The target was an anti-sigma factor antagonist from Eubacteriales, possibly one domain of the full protein. Proteins of this family help bacteria control transcription by binding an anti-sigma factor, which frees the sigma factor it holds.

Target sequence: MNILKVKDKDCMTIALEGRLDTVTAPEMVETVKELDCKELVVDLEKLEYISSAGLRALLVCKKAADQCGASFCVKNPTQPVFEVMRMSGFDKVLTIQRD

The binder was a small helical protein of 94 residues, and every mutation described here was made in it.

Starting binder sequence: EEEEEEEEEKLTKEELKKRIKLMKQVLELFLEHPDDFSEDDIEILIKIFIKTLAEHAGENNDIVTKFFKFLIKILSKNEKYRFFVEIVKKFINQ

The two are predicted to dock like this:
Amino acid sequence: MNILKVKDKDCMTIALEGRLDTVTAPEMVETVKELDCKELVVDLEKLEYISSAGLRALLVCKKAADQCGASFCVKNPTQPVFEVMRMSGFDKVLTIQRD
Amino acid sequence: EEEEEEEEEKLTKEELKKRIKLMKQVLELFLEHPDDFSEDDIEILIKIFIKTLAEHAGENNDIVTKFFKFLIKILSKNEKYRFFVEIVKKFINQ
């Protein structure tokens, strides 16, 4: 899995590529430990797969944004990933934006 | 907004089972690391699960009830989740 972290002014974008699962979720969790921004965007355009561990990692990211007072959104989940989020109800808790 | 009507009106038995399986896996991961997550985090999960399943139970109340009984069993192991056990019990008695 590839994680690209880009900060532009007060907006942090974390772009994920590949799979967010039990093996890879800890790396994402580590990425948000020292979050300092006003807006956190998790870009899922290139994420092909998400597991229950991946869903947990997304909620950890939301919690990190809430703790530093940042807004949070998930951008452009692929159809398989979006369906997993809908199945768990995470689409009702996480703000999801599409182009 | 029109997507909500589709979710509210129809979930097949197989779709409910898939959602419940995923919800069990998520909950087990949160409970395996109790120091990483607060009671508020568990509350968010319980609210999500209740919203997602209760509106779409329909004819499949037995499957949803079995999941809520599982929730009661696993949450009852820790006294700090007692309030959430009571919330889940209300849905079983409906």

Nothing here was measured: the complexes came from a structure prediction model, and the effect of each mutation was inferred from how that model rated the interface.

The binder sat against two helical stretches of the target. One ran from Ser52 to Lys63, the other from Val84 to Val93, with a break at Gly89. The site was mixed in character. Leu55, Leu59, Val60, Val84, Met87, Phe90 and Val93 offered greasy surface, while Arg56, Lys63 and Lys92 brought positive charge. In the starting model, helix 1 of the binder laid Leu22, Val26, Leu29 and Phe30 along this surface. In the loop that followed, Asp36 formed a salt bridge with target Arg56. Helix 2 added Leu45 and Ile48 near Phe90, and its Asp41 paired with Lys63. This starting binder was the first lead.

The first mutant carried I48V, in helix 2. Once I48V was in the sequence, affinity was predicted to be essentially unchanged. Ile48 had rested against target residues Gly89, Phe90 and Val93; Val48 kept Gly89 and Val93 but lost Phe90. Valine is only slightly smaller and just as greasy, which may be why so little changed. The starting binder remained the current lead.

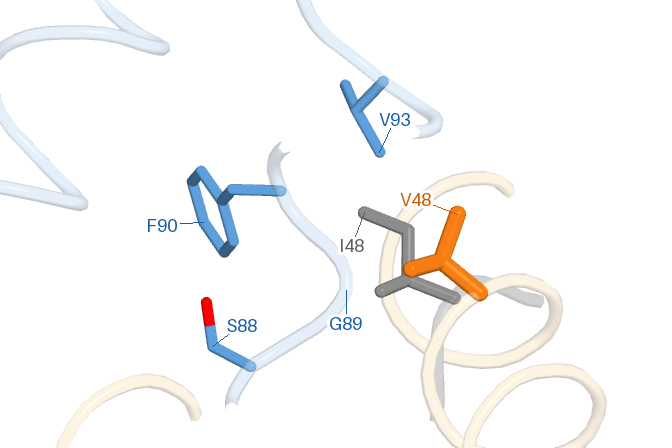
Close-up of I48V, with the old side chain in gray, the new one in orange and target residues Ser88, Gly89, Phe90 and Val93 in blue. Dashes in these pictures mark polar contacts in a single prediction; the text goes by what most predictions agree on, which may be fewer bonds.

The next mutant carried L29E, in helix 1. According to the structural model, L29E increased binding to the target. Leu29 had touched target Ser52 and Ala53. Glu29 kept both and added Arg56, with which it formed a salt bridge. Nearby, the binder's His33 also came to rest on Arg56 and Phe30 reached Phe90, while Leu22 let go of Ser52 and Leu55. The likely gain was a negative charge placed beside a positive one. L29E was kept, and the mutant became the current lead.

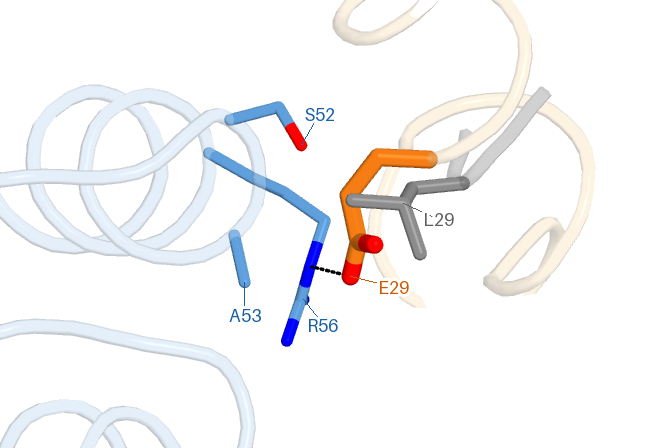
Close-up of L29E beside target residues Ser52, Ala53 and Arg56.

V26A + L45N then changed one residue in helix 1 and one in helix 2. What the pair did to binding, by prediction, was weaken it severely. In the current lead, Val26 had lain against target Ser52 and Phe90, and Leu45 had also covered Phe90. The model could not place the mutant reliably, so there were no new contacts to read. Both mutations removed greasy bulk near Phe90, which may be the cause, but the pair does not show which one mattered more. The current lead stayed as it was.

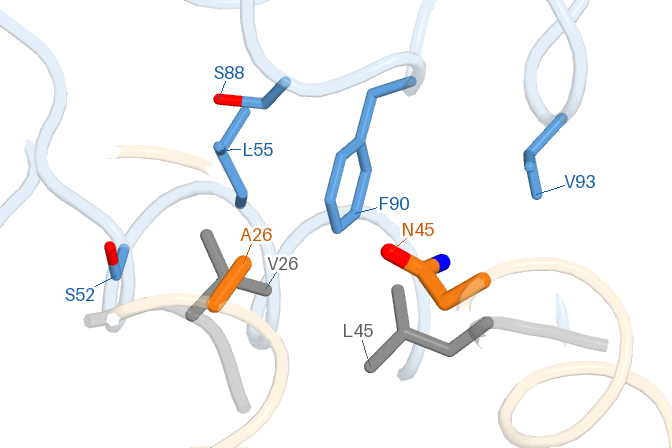
Close-up of V26A + L45N near target residues Ser52, Leu55, Ser88, Phe90 and Val93.

Q25D + F49W came next, again one mutation in helix 1 and one in helix 2. The Q25D + F49W mutant's predicted affinity increased. Residue 25 was only marginally near target Ser52, both as glutamine and as aspartate. Phe49 had been similarly marginal to Ser88, whereas the side chain of Trp49 formed a hydrogen bond to the backbone of Ser88. Elsewhere, Asp36 gained Val60 and Leu45 gained Val93, while Ile48 lost Gly89 and Val93. Tryptophan has a polar group that phenylalanine lacks, which makes the new bond a plausible contributor, but the two mutations were not separated. Both entered the current lead.

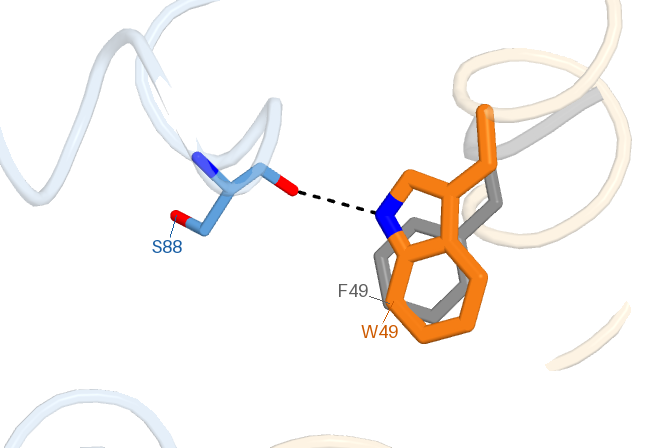
Close-up of F49W, from the Q25D + F49W mutant, beside target residue Ser88.

S38V altered the loop between helices 1 and 2. With S38V, binding was predicted to improve. Ser38 had hardly met target Lys63, but Val38 rested against it. The surroundings shifted too: the backbone of Asp35 formed a hydrogen bond to Lys63, Asp36 made closer contact with Arg56, and Asp41 exchanged its salt bridge with Lys63 for one with Lys62. Phe30 lost Phe90. Valine's greasy side chain probably suited the long hydrocarbon part of the lysine better than small, polar serine did. S38V joined the current lead.

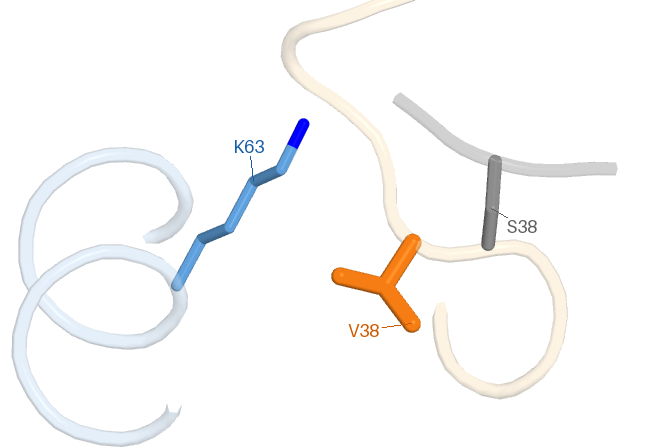
Close-up of S38V beside target residue Lys63.

D36E lengthened an acidic side chain in the same loop. Once D36E was in the sequence, affinity was predicted to be lower. Asp36 had held target Arg56 by a salt bridge and by close contact, and had also touched Val60. Glu36 kept the salt bridge and Val60 but lost the rest of its contact with Arg56, even as Phe30 gained Leu59 and Asp41 gained Lys62. The charge was the same, so the extra length may have been the problem, though the contacts explain the drop only in part. The current lead kept Asp36.

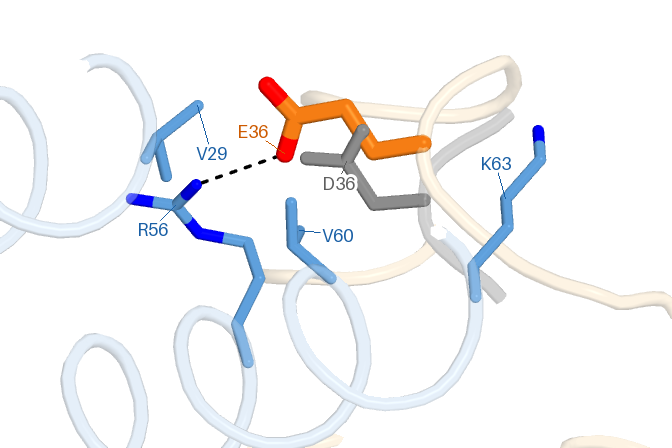
Close-up of D36E near target residues Arg56, Val60 and Lys63.

L22V trimmed a greasy residue in helix 1. According to the structural model, L22V left binding to the target about where it was. Leu22 had touched target Val84, Met87 and Ser88; Val22 kept Met87 and Ser88 and gave up Val84. The smaller side chain was still greasy, and that was apparently enough here. The current lead kept Leu22.

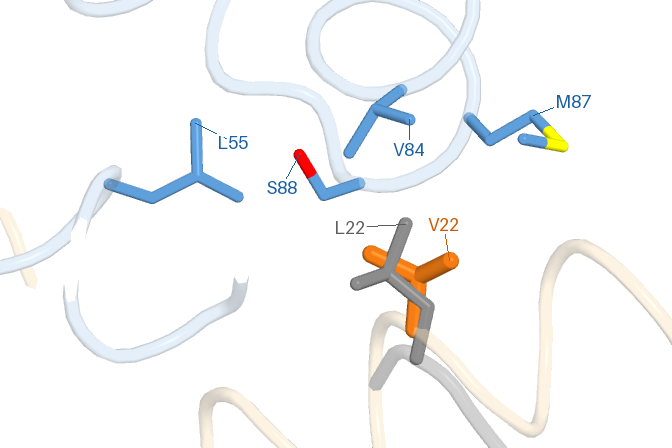
Close-up of L22V near target residues Leu55, Val84, Met87 and Ser88.

L11F put an aromatic ring in a loop near the start of the binder. What L11F did to binding, in the prediction, was leave it much as it was. Neither Leu11 nor Phe11 made any lasting contact with the target, so a neutral result fits. The mutation was not adopted.

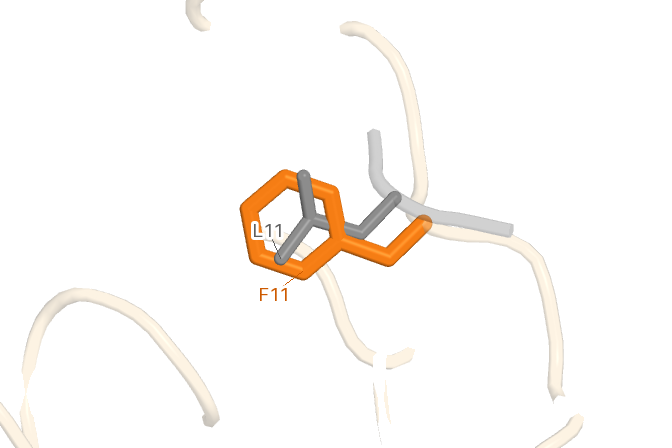
Close-up of L11F, where no target residue is close enough to be drawn.

D25S + V26Y changed two neighbors in helix 1. The D25S + V26Y mutant's predicted affinity decreased greatly. Residue 25 stayed at the margin of target Ser52 throughout. Val26 had touched Ser52 and Phe90, while Tyr26 touched Leu59 and Phe90, and Glu29 lost its close contact with Arg56. Tyrosine is much bulkier than valine and may have crowded this spot, but D25S was present as well, so the blame cannot be assigned. The current lead was unchanged.

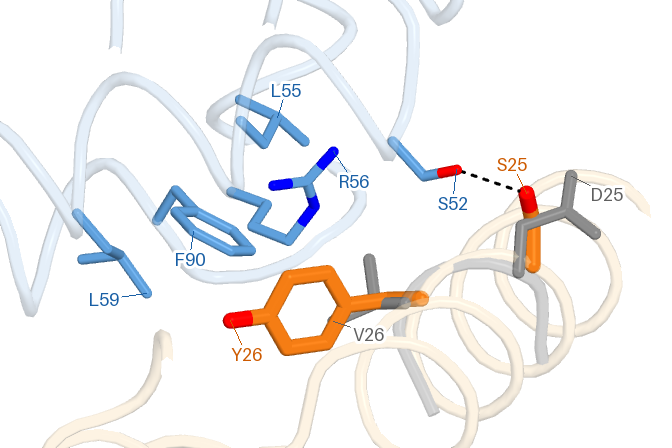
Close-up of D25S + V26Y near target residues Ser52, Leu55, Arg56, Leu59 and Phe90.

L45K tested position 45 in helix 2 on its own. With L45K, binding was predicted to weaken greatly. Leu45 had covered target Gly89, Phe90 and Val93, but Lys45 kept only Phe90. Val38 also lost Lys63, and Asp41 lost its salt bridge with Lys62. One change was favorable on paper, as the binder's Arg19 no longer sat close to the like-charged Arg86. The probable cause was a charged side chain where the target offers mostly greasy surface. The current lead kept Leu45.

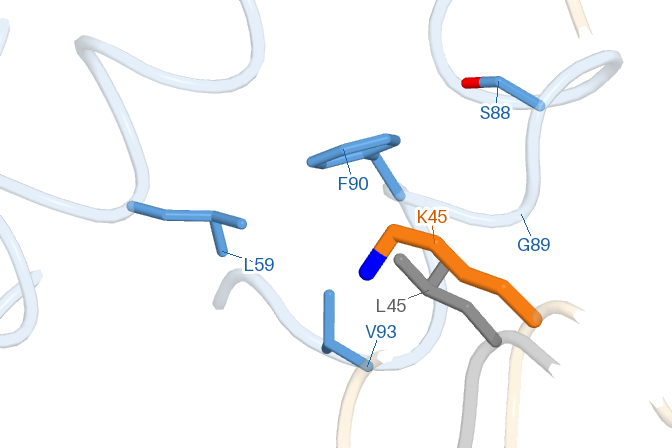
Close-up of L45K near target residues Leu59, Ser88, Gly89, Phe90 and Val93.

D25P + V38I paired a helix 1 mutation with one in the loop. Once D25P + V38I was in the sequence, affinity was predicted to be lower. Several contacts were gained: Pro25 met target Ser52, Ile38 touched Lys62, Lys63 and Asp66, the side chain of Arg19 formed a hydrogen bond to the backbone of Met87, and Asp41 reached Lys62. Against that, Glu29 lost Ser52 and Ala53, and His33 lost Arg56. Proline fits poorly inside a helix and may have disturbed helix 1, but the pair leaves this unproven. Neither mutation was kept.

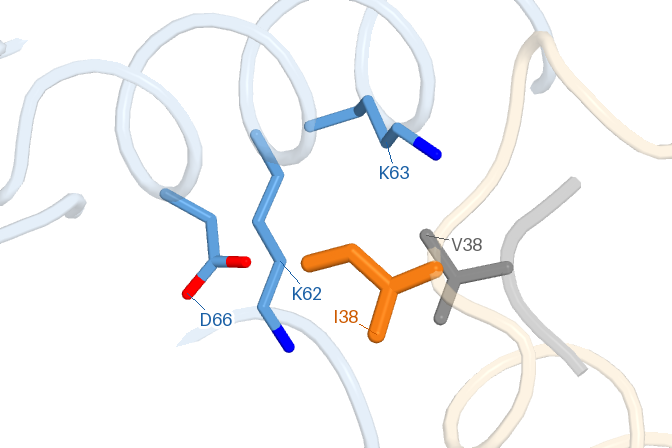
Close-up of V38I, from the D25P + V38I mutant, near target residues Lys62, Lys63 and Asp66.

F30L replaced an aromatic residue in helix 1 with a smaller greasy one. According to the structural model, F30L increased binding to the target. In the current lead, Phe30 had no lasting contact with the target, whereas Leu30 rested on Arg56 and Leu59. Asp36 and target Val60 also formed a hydrogen bond between their backbones, and Asp41 touched Lys62, while Phe37 lost Arg56. Leucine's smaller size may have let it settle where phenylalanine did not. F30L was added to the current lead.

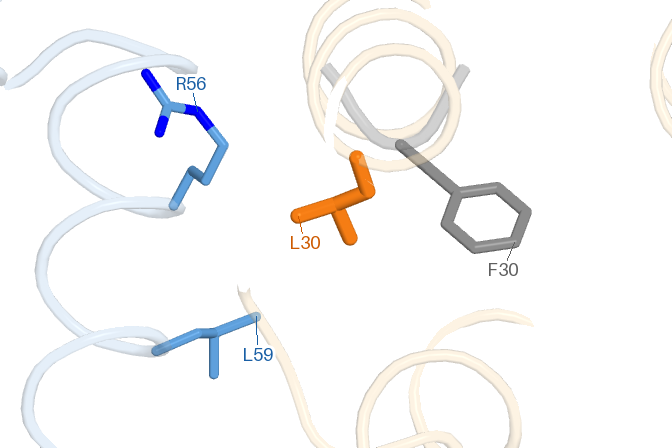
Close-up of F30L beside target residues Arg56 and Leu59.

H33Y + D36E changed two residues in the loop. What H33Y + D36E did to binding, according to the model, was weaken it. Tyr33 rested on target Arg56 just as His33 had. Glu36 kept its salt bridge with Arg56 and its contact with Val60, but lost its closer contact with Arg56 and the backbone hydrogen bond with Val60. D36E had also lowered predicted affinity by itself in an earlier lead, so it may have contributed here, though the share due to H33Y is unknown. The current lead stood.

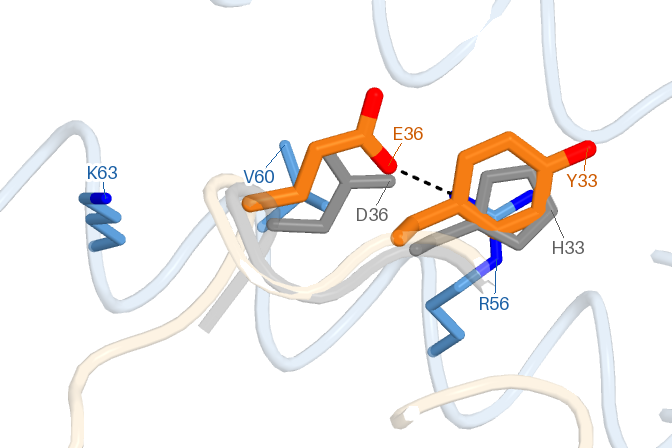
Close-up of H33Y + D36E near target residues Arg56, Val60 and Lys63.

I44K + K73E placed one mutation in helix 2 and one in helix 3. The I44K + K73E mutant's predicted affinity decreased. Ile44 had rested on target Val93. Lys44 kept that contact, and its side chain added a hydrogen bond to the backbone of Lys92. Residue 73 had no lasting contact with the target before or after. Asp36 lost its backbone bond with Val60. A positive charge brought close to Lys92 may have cost more than the new bond gave, but the mutations were not tested apart. Neither was adopted.

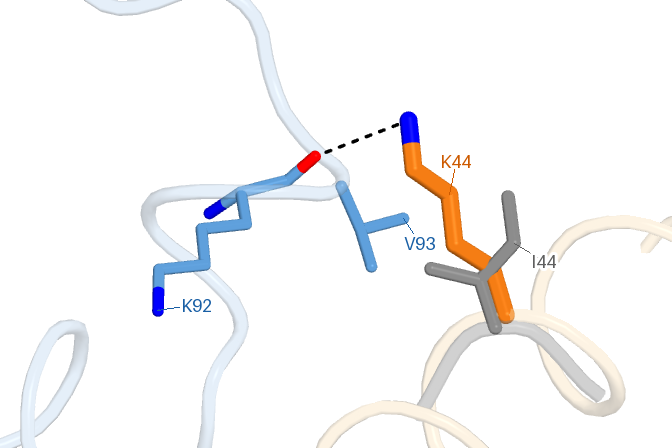
Close-up of I44K, from the I44K + K73E mutant, beside target residues Lys92 and Val93.

E7S removed a charge from the loop near the start of the binder. With E7S, binding was predicted to hold about steady. Neither Glu7 nor Ser7 made a lasting contact with the target, which agrees with the small effect. The current lead kept Glu7.

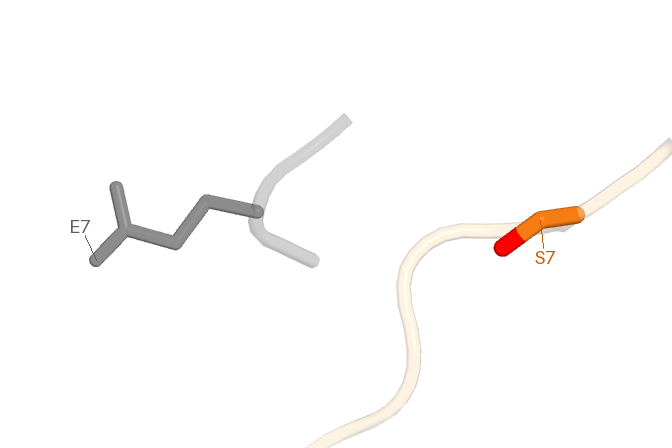
Close-up of E7S, with the old binder laid onto the new pose and no target residue close enough to be drawn.

H33Y + I44K combined a loop mutation with one in helix 2. Once H33Y + I44K was in the sequence, affinity was predicted to be far lower. Tyr33 again rested on target Arg56, as His33 had. Lys44 was left with only a marginal approach to Val93, and Asp36 lost both its close contact with Arg56 and its backbone bond with Val60. Exchanging a greasy side chain for a charged one beside Val93 is a likely factor, but H33Y cannot be cleared. The current lead was retained.

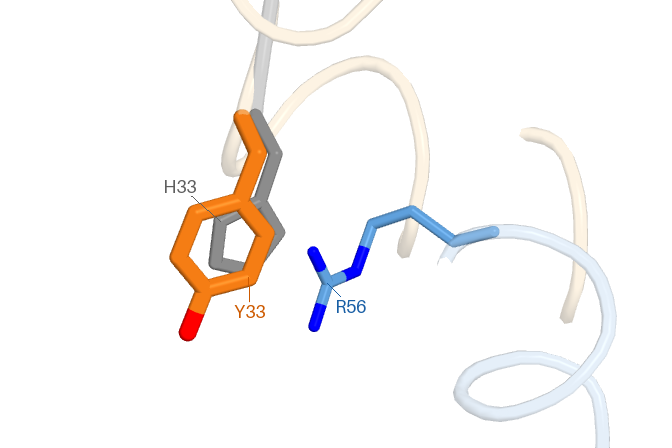
Close-up of H33Y, from the H33Y + I44K mutant, beside target residue Arg56.

The best design was therefore the lead that carried Q25D, L29E, F30L, S38V and F49W. Its predicted binding was far stronger than that of the starting binder, and the model placed its interface with confidence.

Final binder sequence: EEEEEEEEEKLTKEELKKRIKLMKDVLEELLEHPDDFVEDDIEILIKIWIKTLAEHAGENNDIVTKFFKFLIKILSKNEKYRFFVEIVKKFINQ

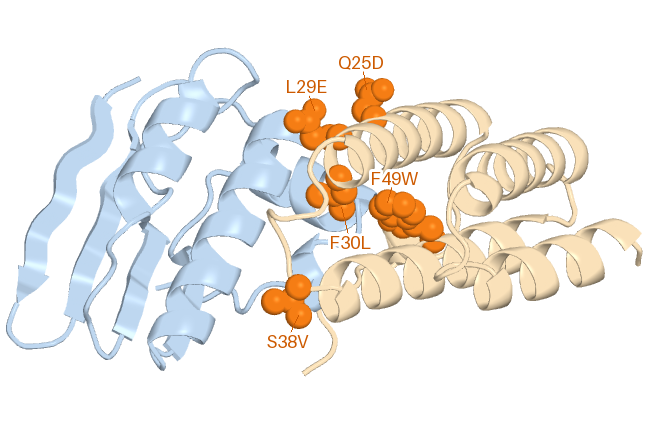
The whole final complex, with the target in pale blue, the binder in pale orange and the side chains that differ from the starting binder shown as orange spheres.

Taken together, the predictions favor a binder that meets this target with a greasy core and an acidic rim. The core lies over Phe90, Val93, Met87 and Leu59. Position 45 gave its clearest lesson: leucine suited it, and lysine alone was very costly. Position 26 seemed to want valine, since alanine and tyrosine both appeared in much weaker mutants, though each had a partner. Position 44 probably wants isoleucine, as lysine there lost in two different pairs. Position 30 favored leucine over phenylalanine. Positions 22 and 48 accepted either valine or their original, slightly larger residue.

Around Arg56, Lys62 and Lys63, the predictions favor acids of the right length. Glutamate served well at position 29, while aspartate was better than glutamate at position 36. Asp41 paired with a lysine in the final model but was never mutated. Position 38 favored valine over serine; isoleucine there was tried only alongside a proline in helix 1. Tryptophan at position 49 looks promising for its bond to Ser88, although it arrived together with Q25D.

What to avoid, on this evidence, is a lysine facing Phe90 and Val93, and probably also large changes of size at position 26. Tyrosine at position 33 remains doubtful, because it was tested only in losing pairs. Mutations far from the target, such as those at positions 7 and 11, offered little either way.